# Side-chain swaps in an antibody Fv against a Humidesulfovibrio DUF4911 domain-containing protein

Target, the DUF4911 domain-containing protein (residues unprefixed): MRSVRMYVRLPRAQVALFRFLLEACEGLALFTSLGSDADGREVLCLRCAPGAEAELRAFLSRARGECGAEMLGCGERCAAPARR

Starting Fv (heavy-chain residues prefixed H: and light-chain residues L:, numbered sequentially along each chain): VH: QVQLQQSDAELVKPGASVKISCKASGYTLTDYDMHWVKQKPEQGLEWIGYIFLKFGAIKYNEKFKGKATLTADKSSSTAYMQLNSLTSEDSAVYFCKMSGSRYWGQGTTLTVSS VL: DIVMTQSQKFMSTSLGNRVSVTCKASQNVFDYLAWFQQKPGQSPKTLIYSASTRASGVPDRFTGSGSGTDFTLTINNVQSEDLAEYFCQQYVNSPYTFGGGTKLEIK

Modelled complex:
Amino acid sequence: MRSVRMYVRLPRAQVALFRFLLEACEGLALFTSLGSDADGREVLCLRCAPGAEAELRAFLSRARGECGAEMLGCGERCAAPARR
Amino acid sequence: QVQLQQSDAELVKPGASVKISCKASGYTLTDYDMHWVKQKPEQGLEWIGYIFLKFGAIKYNEKFKGKATLTADKSSSTAYMQLNSLTSEDSAVYFCKMSGSRYWGQGTTLTVSS
Amino acid sequence: DIVMTQSQKFMSTSLGNRVSVTCKASQNVFDYLAWFQQKPGQSPKTLIYSASTRASGVPDRFTGSGSGTDFTLTINNVQSEDLAEYFCQQYVNSPYTFGGGTKLEIK
């Protein structure tokens, strides 16, 4: 019914590592690429179940150090998309 | 061609507020982060924050939370930075910088003086 | 916060020489490293982004190298117009911190 969306930006070269790490957290989240920004960073849209939000945030905190992943104010954007 | 045109220099009294503008031309403001940077003589460059309208993202250097407020107006292609409760420590040149742009704004000199 | 260190605050060289400006990050910044040039009385201009990619219009005598924590801006065949201050900046995570700068003098 409801899914949580988070937008993340990271080095394009680190996306494969990010995918590998996320897949090791079986069933935590899926992502799609929204393309690269002008400085070569890839923008991802992650989706997870509402009950997994805290775990996804913990994963993203670790990914910041490992992959250079930066969250792009997802709470506001996740509430704004008219997708339910 | 990308251009960033900032508002004119400001001379203000302590305790006042100022709003510095940065008008972007040659690209779509919403598609890139707009960054703000402070430069004091002999103290180098400090990153203040960015606004990224496409995602509704606003990020601040913790040092500038409460001091700076970043906004933007898509229809006028202009980003803004408001600085509050000004003190002499806020006297500096302030630059806007768009992600992907090779060029920075020309700078806005702020002088806070009694 | 990620601390960016440029250990040489001043450097002096002669026309035609090769000079290297170094920048060290306190933690891994991958290739999220930019170099800027600021000539006296001017705004900064981007020279290099993504550690080694020259911005449009930047002469090929400017090269960036390094990854992770150790980065170098190399200026070959130094010209008189290269008199400037050079800064590095990481943009991997906020706050996007700058190095302290290296002033290049041409003797």
């Amino acid at each position: 019914m409801r899914s949580v969306r988070m937008y993340v930006r990271l080095p394009r070269a680190q996306v494969a590592l990010f995918r590998f790490l996320l897949e090791a957290c079986e069933g935590l989240a899926l992502f799609t690429s929204l393309g690269s920004d002008a400085d070569g960073r890839e923008v991802l849209c992650l989706r997870c179940a509402p009950g997994a939000e805290a775990e996804l945030r913990a994963f993203l905190s670790r990914a910041r150090g490992e992959c250079g992943a930066e969250m792009l104010g997802c709470g506001e954007r996740c509430a704004a998309p008219a997708r339910r | 061609q990308v251009q960033l045109q900032q508002s004119d220099a400001e001379l203000v009294k302590p305790g006042a507020s100022v709003k510095i503008s940065c008008k972007a031309s040659g690209y779509t403001l919403t598609d890139y982060d707009m960054h703000w940077v402070k430069q004091k003589p002999e103290q180098g460059l400090e990153w203040i924050g960015y606004i990224f309208l496409k995602f509704g993202a606003i990020k601040y250097n913790e040092k500038f939370k409460g001091k700076a407020t970043l906004t933007a107006d898509k229809s006028s292609s202009t980003a803004y930075m408001q600085l509050n409760s000004l003190t002499s420590e806020d006297s500096a040149v302030y630059f806007c910088k768009m992600s992907g742009s090779r060029y920075w704004g020309q700078g806005t000199t702020l002088t806070v003086s009694s | 916060d990620i601390v960016m260190t440029q250990s040489q605050k001043f450097m002096s060289t002669s026309l035609g020489n090769r000079v290297s400006v170094t920048c060290k990050a306190s933690q891994n910044v991958f290739d999220y490293l930019a170099w800027f040039q600021q000539k006296p009385g001017q705004s900064p201009k981007t020279l290099i982004y993504s550690a080694s990619t020259r911005a449009s219009g930047v002469p090929d005598r400017f090269t960036g190298s390094g990854s992770g924590t150790d980065f170098t801006l190399t200026i070959n065949n130094v010209q008189s117009e290269d008199l400037a201050e050079y800064f590095c900046q990481q943009y991997v995570n906020s706050p996007y911190t700058f190095g302290g700068g290296t002033k290049l003098e041409i003797k």

All structures and effects described here came from computation, and none was measured in the laboratory.

## Design 1: H:T28S + H:F52W

The pair H:T28S + H:F52W left predicted binding about level with the starting Fv, which remained the incumbent. Neither threonine nor serine at H:28 made steady contact with the target. In CDR-H2, the larger H:Trp52 lay against Arg9 and Leu72, just as phenylalanine had. Elsewhere, L:Tyr96 gained a hydrogen bond to Arg9, while H:Asp33 lost its salt bridge to Arg41.

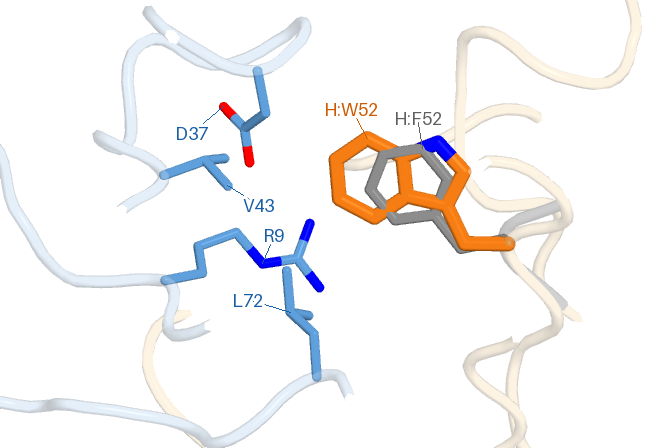
H:F52W near target Arg9, Asp37, Val43 and Leu72, with the old side chain in gray, the new one in orange and target residues in blue. Each close-up shows one of several predicted models, with close polar atoms joined by dashes; only those that persist from model to model count as bonds in the text.

## Design 2: H:D33L

H:D33L was predicted to diminish binding sharply, and the complex could not be modelled with confidence. In the incumbent, H:Asp33 of CDR-H1 formed salt bridges with Arg9 and Arg41. Leucine can neither offset their charge nor accept their hydrogen bonds, which probably accounted for the loss.

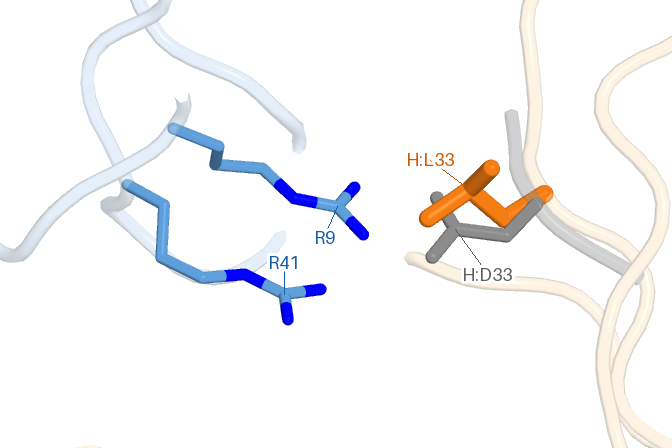
H:D33L laid onto the earlier design's pose, near target Arg9 and Arg41.

## Design 3: H:F52W + L:Y32D

With H:F52W + L:Y32D, the Fv outperformed the incumbent in silico, and both swaps were carried forward. H:Trp52 reached Val43 as well as Arg9 and Leu72. In CDR-L1, L:Asp32 kept the tyrosine's contacts with Pro11 and Arg41. An acid plausibly suited the neighborhood of that arginine, although no salt bridge formed.

H:Lys59 gained a salt bridge to Glu70 and contact with Gly73, and H:Tyr50 traded hydrogen bonds to Arg9 and Glu70 for one to the Gly73 backbone. H:Asp33 lost its bridge to Arg41. Since the tryptophan had brought no gain in design 1, the aspartate or the combination may have been responsible, but neither swap was tested alone.

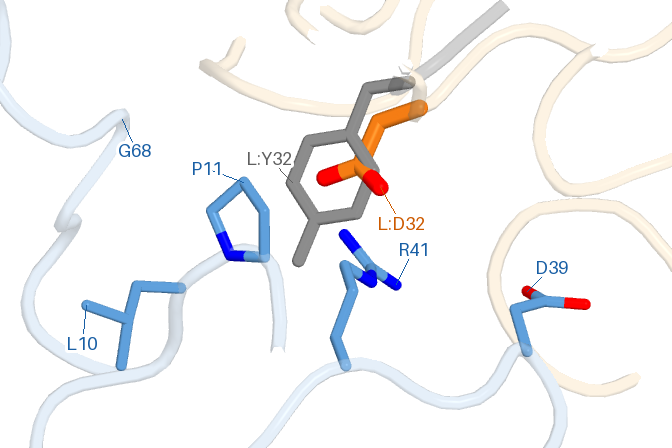
L:Y32D near target Pro11, Asp39, Arg41 and Gly68.

## Design 4: H:S99H

The calculation strongly disfavored H:S99H. H:Ser99 in CDR-H3 had rested against Ala38, whereas histidine only grazed Asp37 and Asp39. H:Tyr32 also lost Ala38, H:Trp52 lost Val43, and the bond from H:Tyr50 to Gly73 disappeared. The ring may have been too bulky to fit beside this target loop without shifting its neighbors.

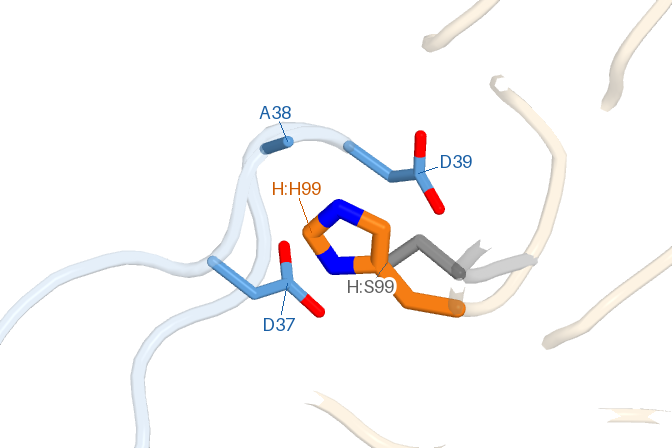
H:S99H near target Asp37, Ala38 and Asp39.

## Design 5: H:R102V + L:V92Y

H:R102V + L:V92Y gave a predicted loss. H:Arg102 in CDR-H3 had lain against Ala38 and hydrogen-bonded to its backbone; the short, nonpolar valine did neither. In CDR-L3, L:Tyr92 added Cys67 to the existing contacts with Pro11 and Gly68. The backbone bond to Asp39 passed from H:Gly100 to L:Tyr91. A weaker hold on Ala38 was a plausible cause, though the two swaps were not separated.

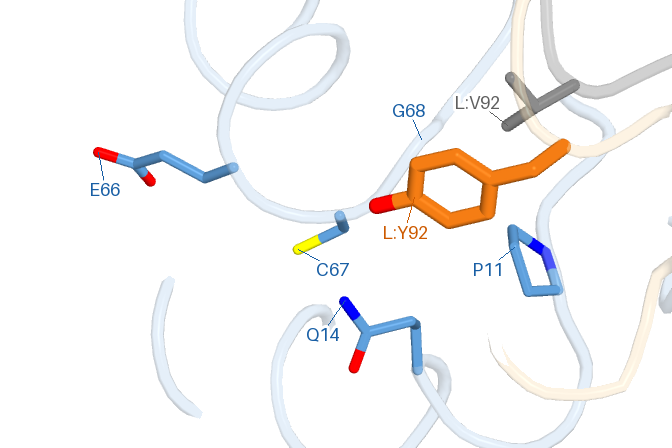
L:V92Y near target Pro11, Gln14, Glu66, Cys67 and Gly68.

## Design 6: H:F55I + H:S101G

The combination H:F55I + H:S101G was far inferior by the score. H:Phe55 in CDR-H2 had covered a hydrophobic patch of Tyr7, Leu34, Val43 and Leu72, of which the smaller isoleucine reached only Tyr7 and Leu72. H:Ser101 in CDR-H3 had hydrogen-bonded to Asp39 through both backbone and side chain, and glycine kept neither bond. Either the thinner packing or the lost bonds could have driven the decline.

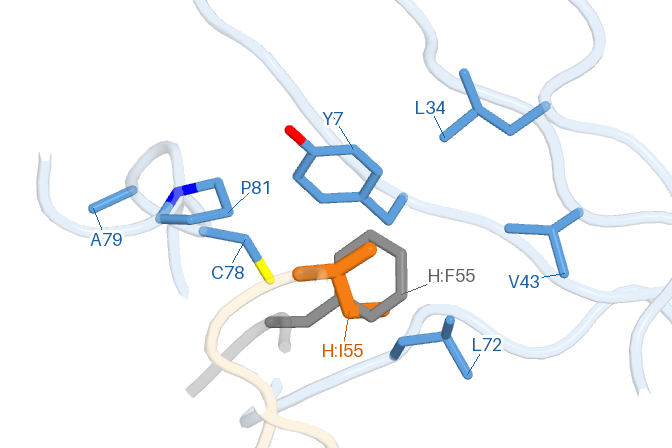
H:F55I near target Tyr7, Leu34, Val43 and Leu72.

## Design 7: H:R102K + L:S94K

When H:R102K + L:S94K was introduced, the Fv underperformed in silico. H:Lys102 preserved the charge and the contact with Ala38, but not the hydrogen bond to its backbone. L:Ser94 in CDR-L3 had made backbone bonds with Arg64 and Glu70 and a side-chain bond to Glu70. Lysine found no stable partner there, despite the nearby acid, and H:Lys59 lost its own salt bridge to Glu70. Positive charge thus seemed a poor substitute for well-placed hydrogen bonds, although each swap's share was unresolved.

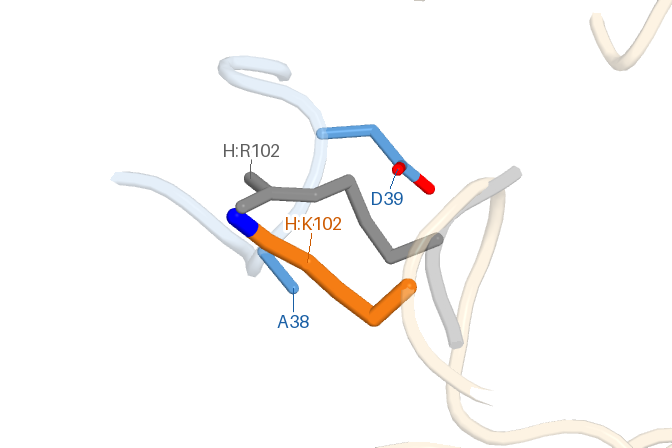
H:R102K near target Ala38 and Asp39.

## Design 8: H:A57V

H:A57V was predicted to diminish binding. H:Ala57 in CDR-H2 had only brushed Leu72, Gly73 and Cys74, and valine made firmer contact with Leu72. However, H:Tyr50 and H:Lys59 both lost Gly73, and L:Asn93 lost a hydrogen bond to Glu70. The branched side chain may have disturbed the fit of this loop by more than its extra packing repaid.

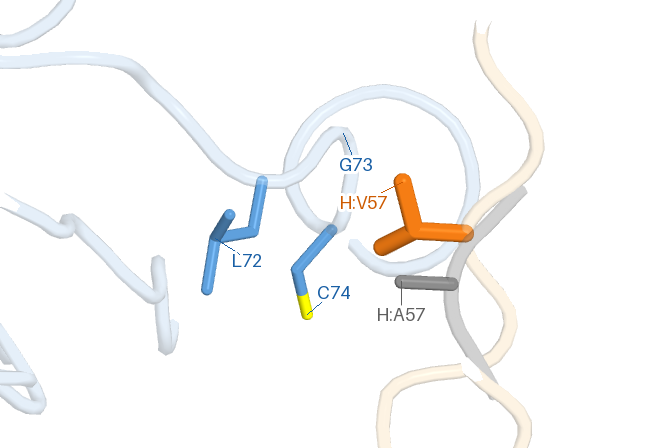
H:A57V near target Leu72, Gly73 and Cys74.

## Design 9: H:S99G

H:S99G was predicted to boost binding, and it joined H:F52W and L:Y32D in the new incumbent. Glycine gave up the serine's packing against Ala38 and only skimmed Ala38 and Asp39. H:Trp52 gained contact with Asp37, while L:Asn93 lost its bond to Glu70. The benefit was probably indirect, with the missing side chain or a more flexible backbone letting the target loop settle against the heavy chain.

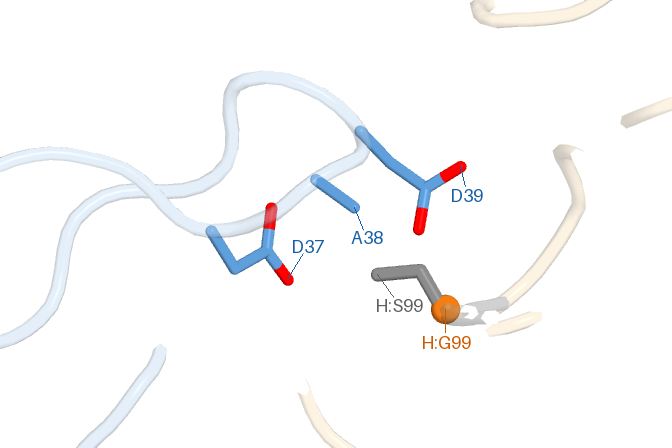
H:S99G near target Asp37, Ala38 and Asp39.

## Design 10: H:W52N + H:G99Y

H:W52N + H:G99Y produced a large predicted loss and no reliable model of the complex. Asparagine removed the broad ring that had spanned Arg9, Asp37, Val43 and Leu72. Tyrosine put bulk at H:99, where histidine had already fared badly. Both were plausible liabilities, and their effects could not be told apart.

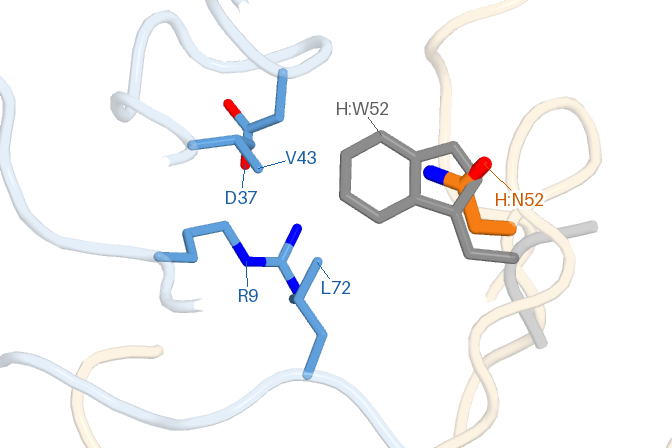
H:W52N laid onto the earlier design's pose, near target Arg9, Asp37, Val43 and Leu72.

## Design 11: H:Y32R

The CDR-H1 swap H:Y32R underperformed by a wide margin in silico. H:Tyr32 had lain against Asp37 and Ala38, but arginine kept only Ala38 and formed no salt bridge with the acidic loop. H:Trp52 also lost Asp37, and H:Ser101 lost both bonds to Asp39, although L:Tyr49 and L:Tyr91 made new contacts with it. The flat ring appeared to support this loop better than a flexible, charged chain did.

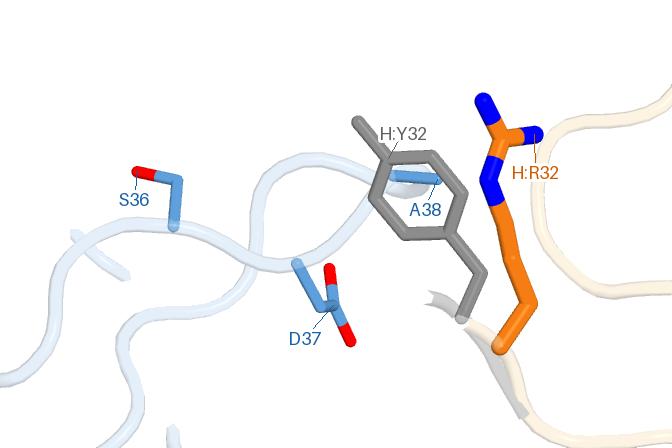
H:Y32R near target Ser36, Asp37 and Ala38.

## Design 12: H:G99R

H:G99R was heavily disfavored by the calculation. Like glycine, arginine made only glancing contact with Ala38 and Asp39, so its charge found no partner. H:Tyr32 and H:Trp52 both lost Asp37, and a new salt bridge from L:Asp32 to Arg41 did not compensate. As with histidine, the result suggested that H:99 had little room for a large side chain.

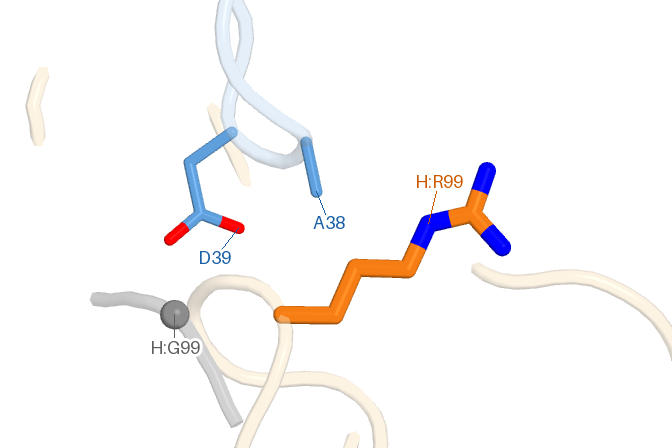
H:G99R near target Ala38 and Asp39.

## Design 13: H:D33W

For H:D33W, the outcome was a steep predicted loss, with no trustworthy placement on the target. H:Asp33 had paired with Arg9 while sitting close to the like-charged Asp37. Tryptophan removed that possible repulsion, but also the salt bridge, and added considerable bulk. Together with the leucine result, this suggested that the pairing with arginine was worth the acidic neighbor.

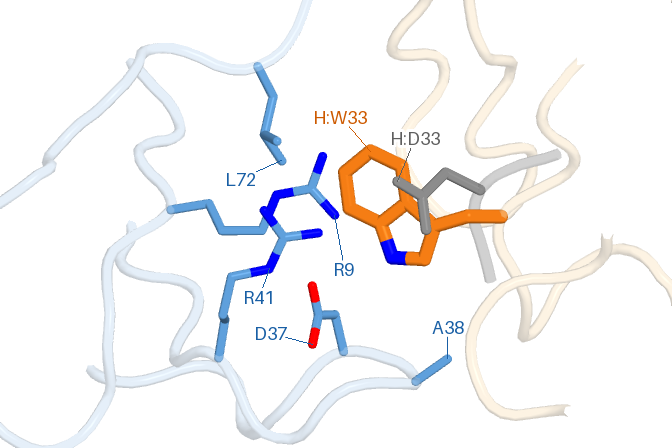
H:D33W laid onto the earlier design's pose, near target Arg9, Asp37, Ala38 and Arg41.

## Design 14: H:A57V

H:A57V, now made alongside H:Gly99, was inferior to the incumbent by the score. Alanine already contacted Leu72 in this background, so valine added no new partner. H:Tyr50 gained hydrogen bonds to Arg9 and Glu70, but H:Trp52 lost Val43 and L:Ser94 lost its backbone bonds with Arg64 and Glu70. The affected contacts differed from those in design 8, leaving the mechanism uncertain, though both results pointed to a preference for the smaller residue.

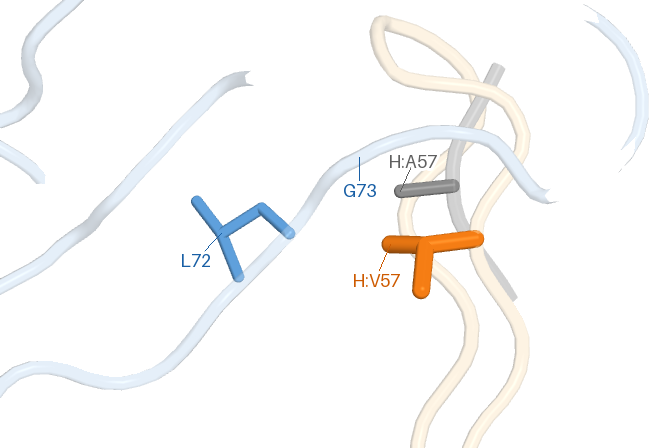
H:A57V near target Leu72 and Gly73.

## Design 15: H:W52F + H:R102E

Together, H:W52F + H:R102E were predicted to diminish binding greatly. Restored H:Phe52 touched only Leu72, giving up Arg9, Asp37 and Val43. H:Glu102 lost the arginine's hold on Ala38 and brought negative charge toward a loop bearing Asp37 and Asp39. H:Tyr32 came away from that loop as well. Charge repulsion may have contributed, but its effect could not be separated from that of the smaller ring.

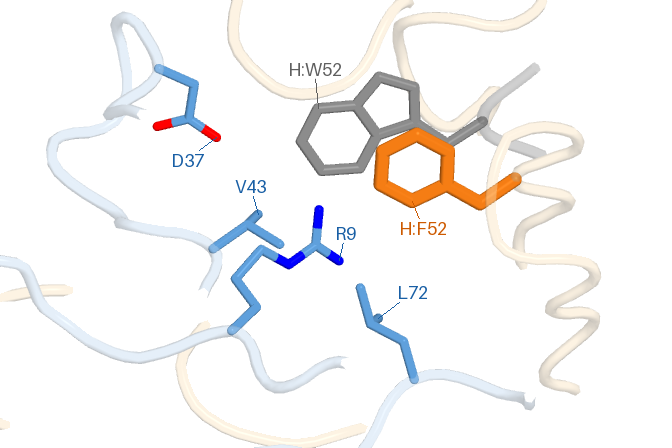
H:W52F near target Arg9, Asp37, Val43 and Leu72.

## Design 16: L:Y91V

The calculation disfavored L:Y91V in CDR-L3. Valine retained the backbone hydrogen bond and packing with Arg41, but no longer reached Asp39 as tyrosine had. New bonds from L:Asn93 to Glu70 and from L:Tyr96 to Arg9 did not make up the difference. The aromatic ring's value seemed to lie in spanning both Asp39 and Arg41.

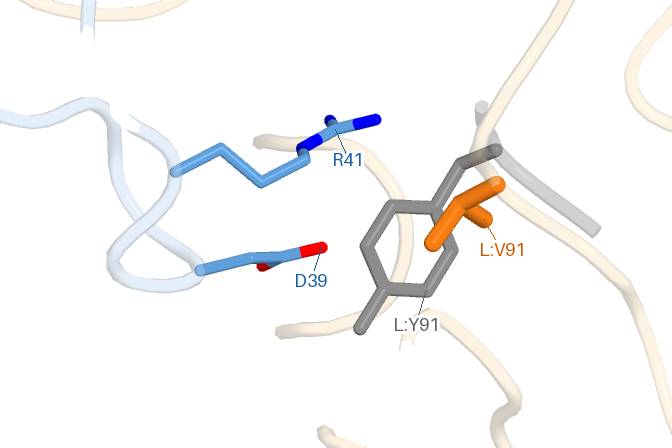
L:Y91V near target Asp39 and Arg41.

## Design 17: L:S94N

A single swap, L:S94N, led to a predicted loss. Asparagine, though also polar, kept none of the serine's hydrogen bonds with Arg64 and Glu70 and merely grazed Arg64. H:Tyr50 picked up Glu70, but H:Lys59 lost its salt bridge to that residue, as it had with lysine at L:94. Serine's compact hydroxyl probably fitted a geometry that longer side chains could not.

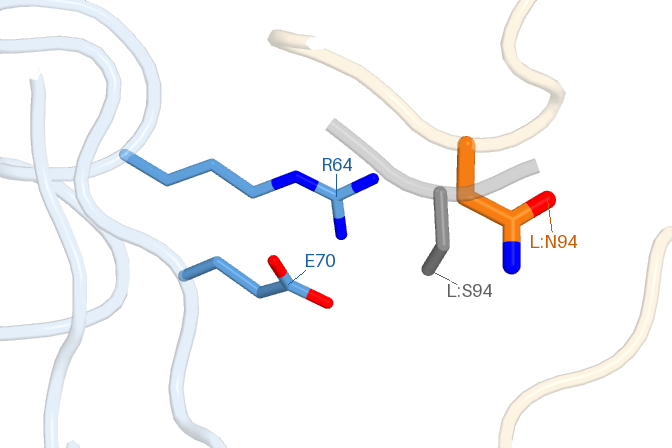
L:S94N near target Arg64 and Glu70.

## Design 18: L:Y91R

L:Y91R proved markedly inferior by the score. Arginine formed a salt bridge with Asp39 and kept the backbone bond and packing with Arg41, but placed its positive charge beside that of Arg41. H:Ser101 lost both bonds to Asp39, and H:Trp52 lost Arg9. Repulsion and competition for Asp39 probably outweighed the new bridge.

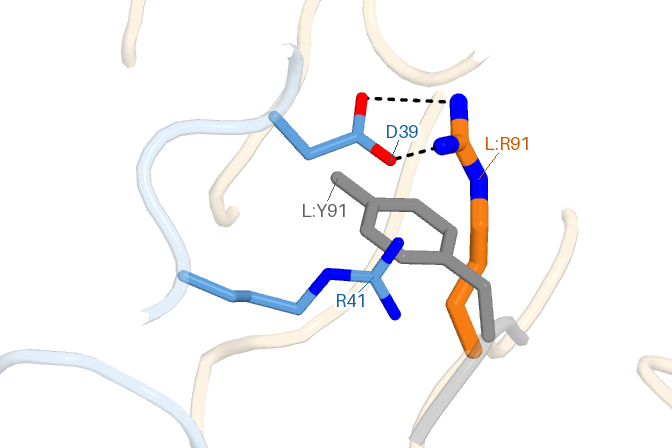
L:Y91R near target Asp39 and Arg41.

## The final design and the target's preferences

Design 9, carrying H:F52W + H:S99G + L:Y32D, was the best overall. It far outperformed the starting Fv in silico, and its interface was modelled with confidence.

Final sequence: VH: QVQLQQSDAELVKPGASVKISCKASGYTLTDYDMHWVKQKPEQGLEWIGYIWLKFGAIKYNEKFKGKATLTADKSSSTAYMQLNSLTSEDSAVYFCKMGGSRYWGQGTTLTVSS VL: DIVMTQSQKFMSTSLGNRVSVTCKASQNVFDDLAWFQQKPGQSPKTLIYSASTRASGVPDRFTGSGSGTDFTLTINNVQSEDLAEYFCQQYVNSPYTFGGGTKLEIK

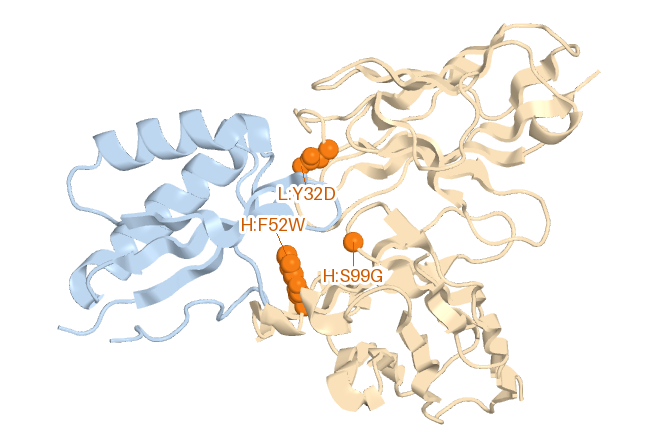
The whole final complex, with the target in pale blue, the binder in pale orange and the side chains that differ from the start as orange spheres.

The predictions favored an acid at H:33 to pair with Arg9, and large aromatics at H:52 and H:55 over the hydrophobic surface around Val43 and Leu72, although the aromatics were changed only in paired swaps. Beside them, alanine suited H:57 better than valine.

For the loop from Asp37 to Asp39, the calculations favored glycine at H:99 and tyrosines at H:32 and L:91. Hydrogen bonds from H:Gly100, H:Ser101 and H:Arg102 completed the hold, and every paired swap that altered either of the last two lost ground. Glu70 was best served by a small hydroxyl at L:94, accompanied by the H:Lys59 salt bridge and a bond from L:Tyr96. L:Asp32 near Arg41 belonged to a favored pair, while L:Phe30 and L:Val92 covered Pro11 and Gly68.

The predictions argued against hydrophobic residues at H:33, bulk at H:99, longer side chains at L:94, and arginine at H:32, H:99 or L:91, however inviting the nearby acids looked. Overall, they favored keeping aromatic coverage and existing hydrogen bonds while leaving the target's loops room to fit.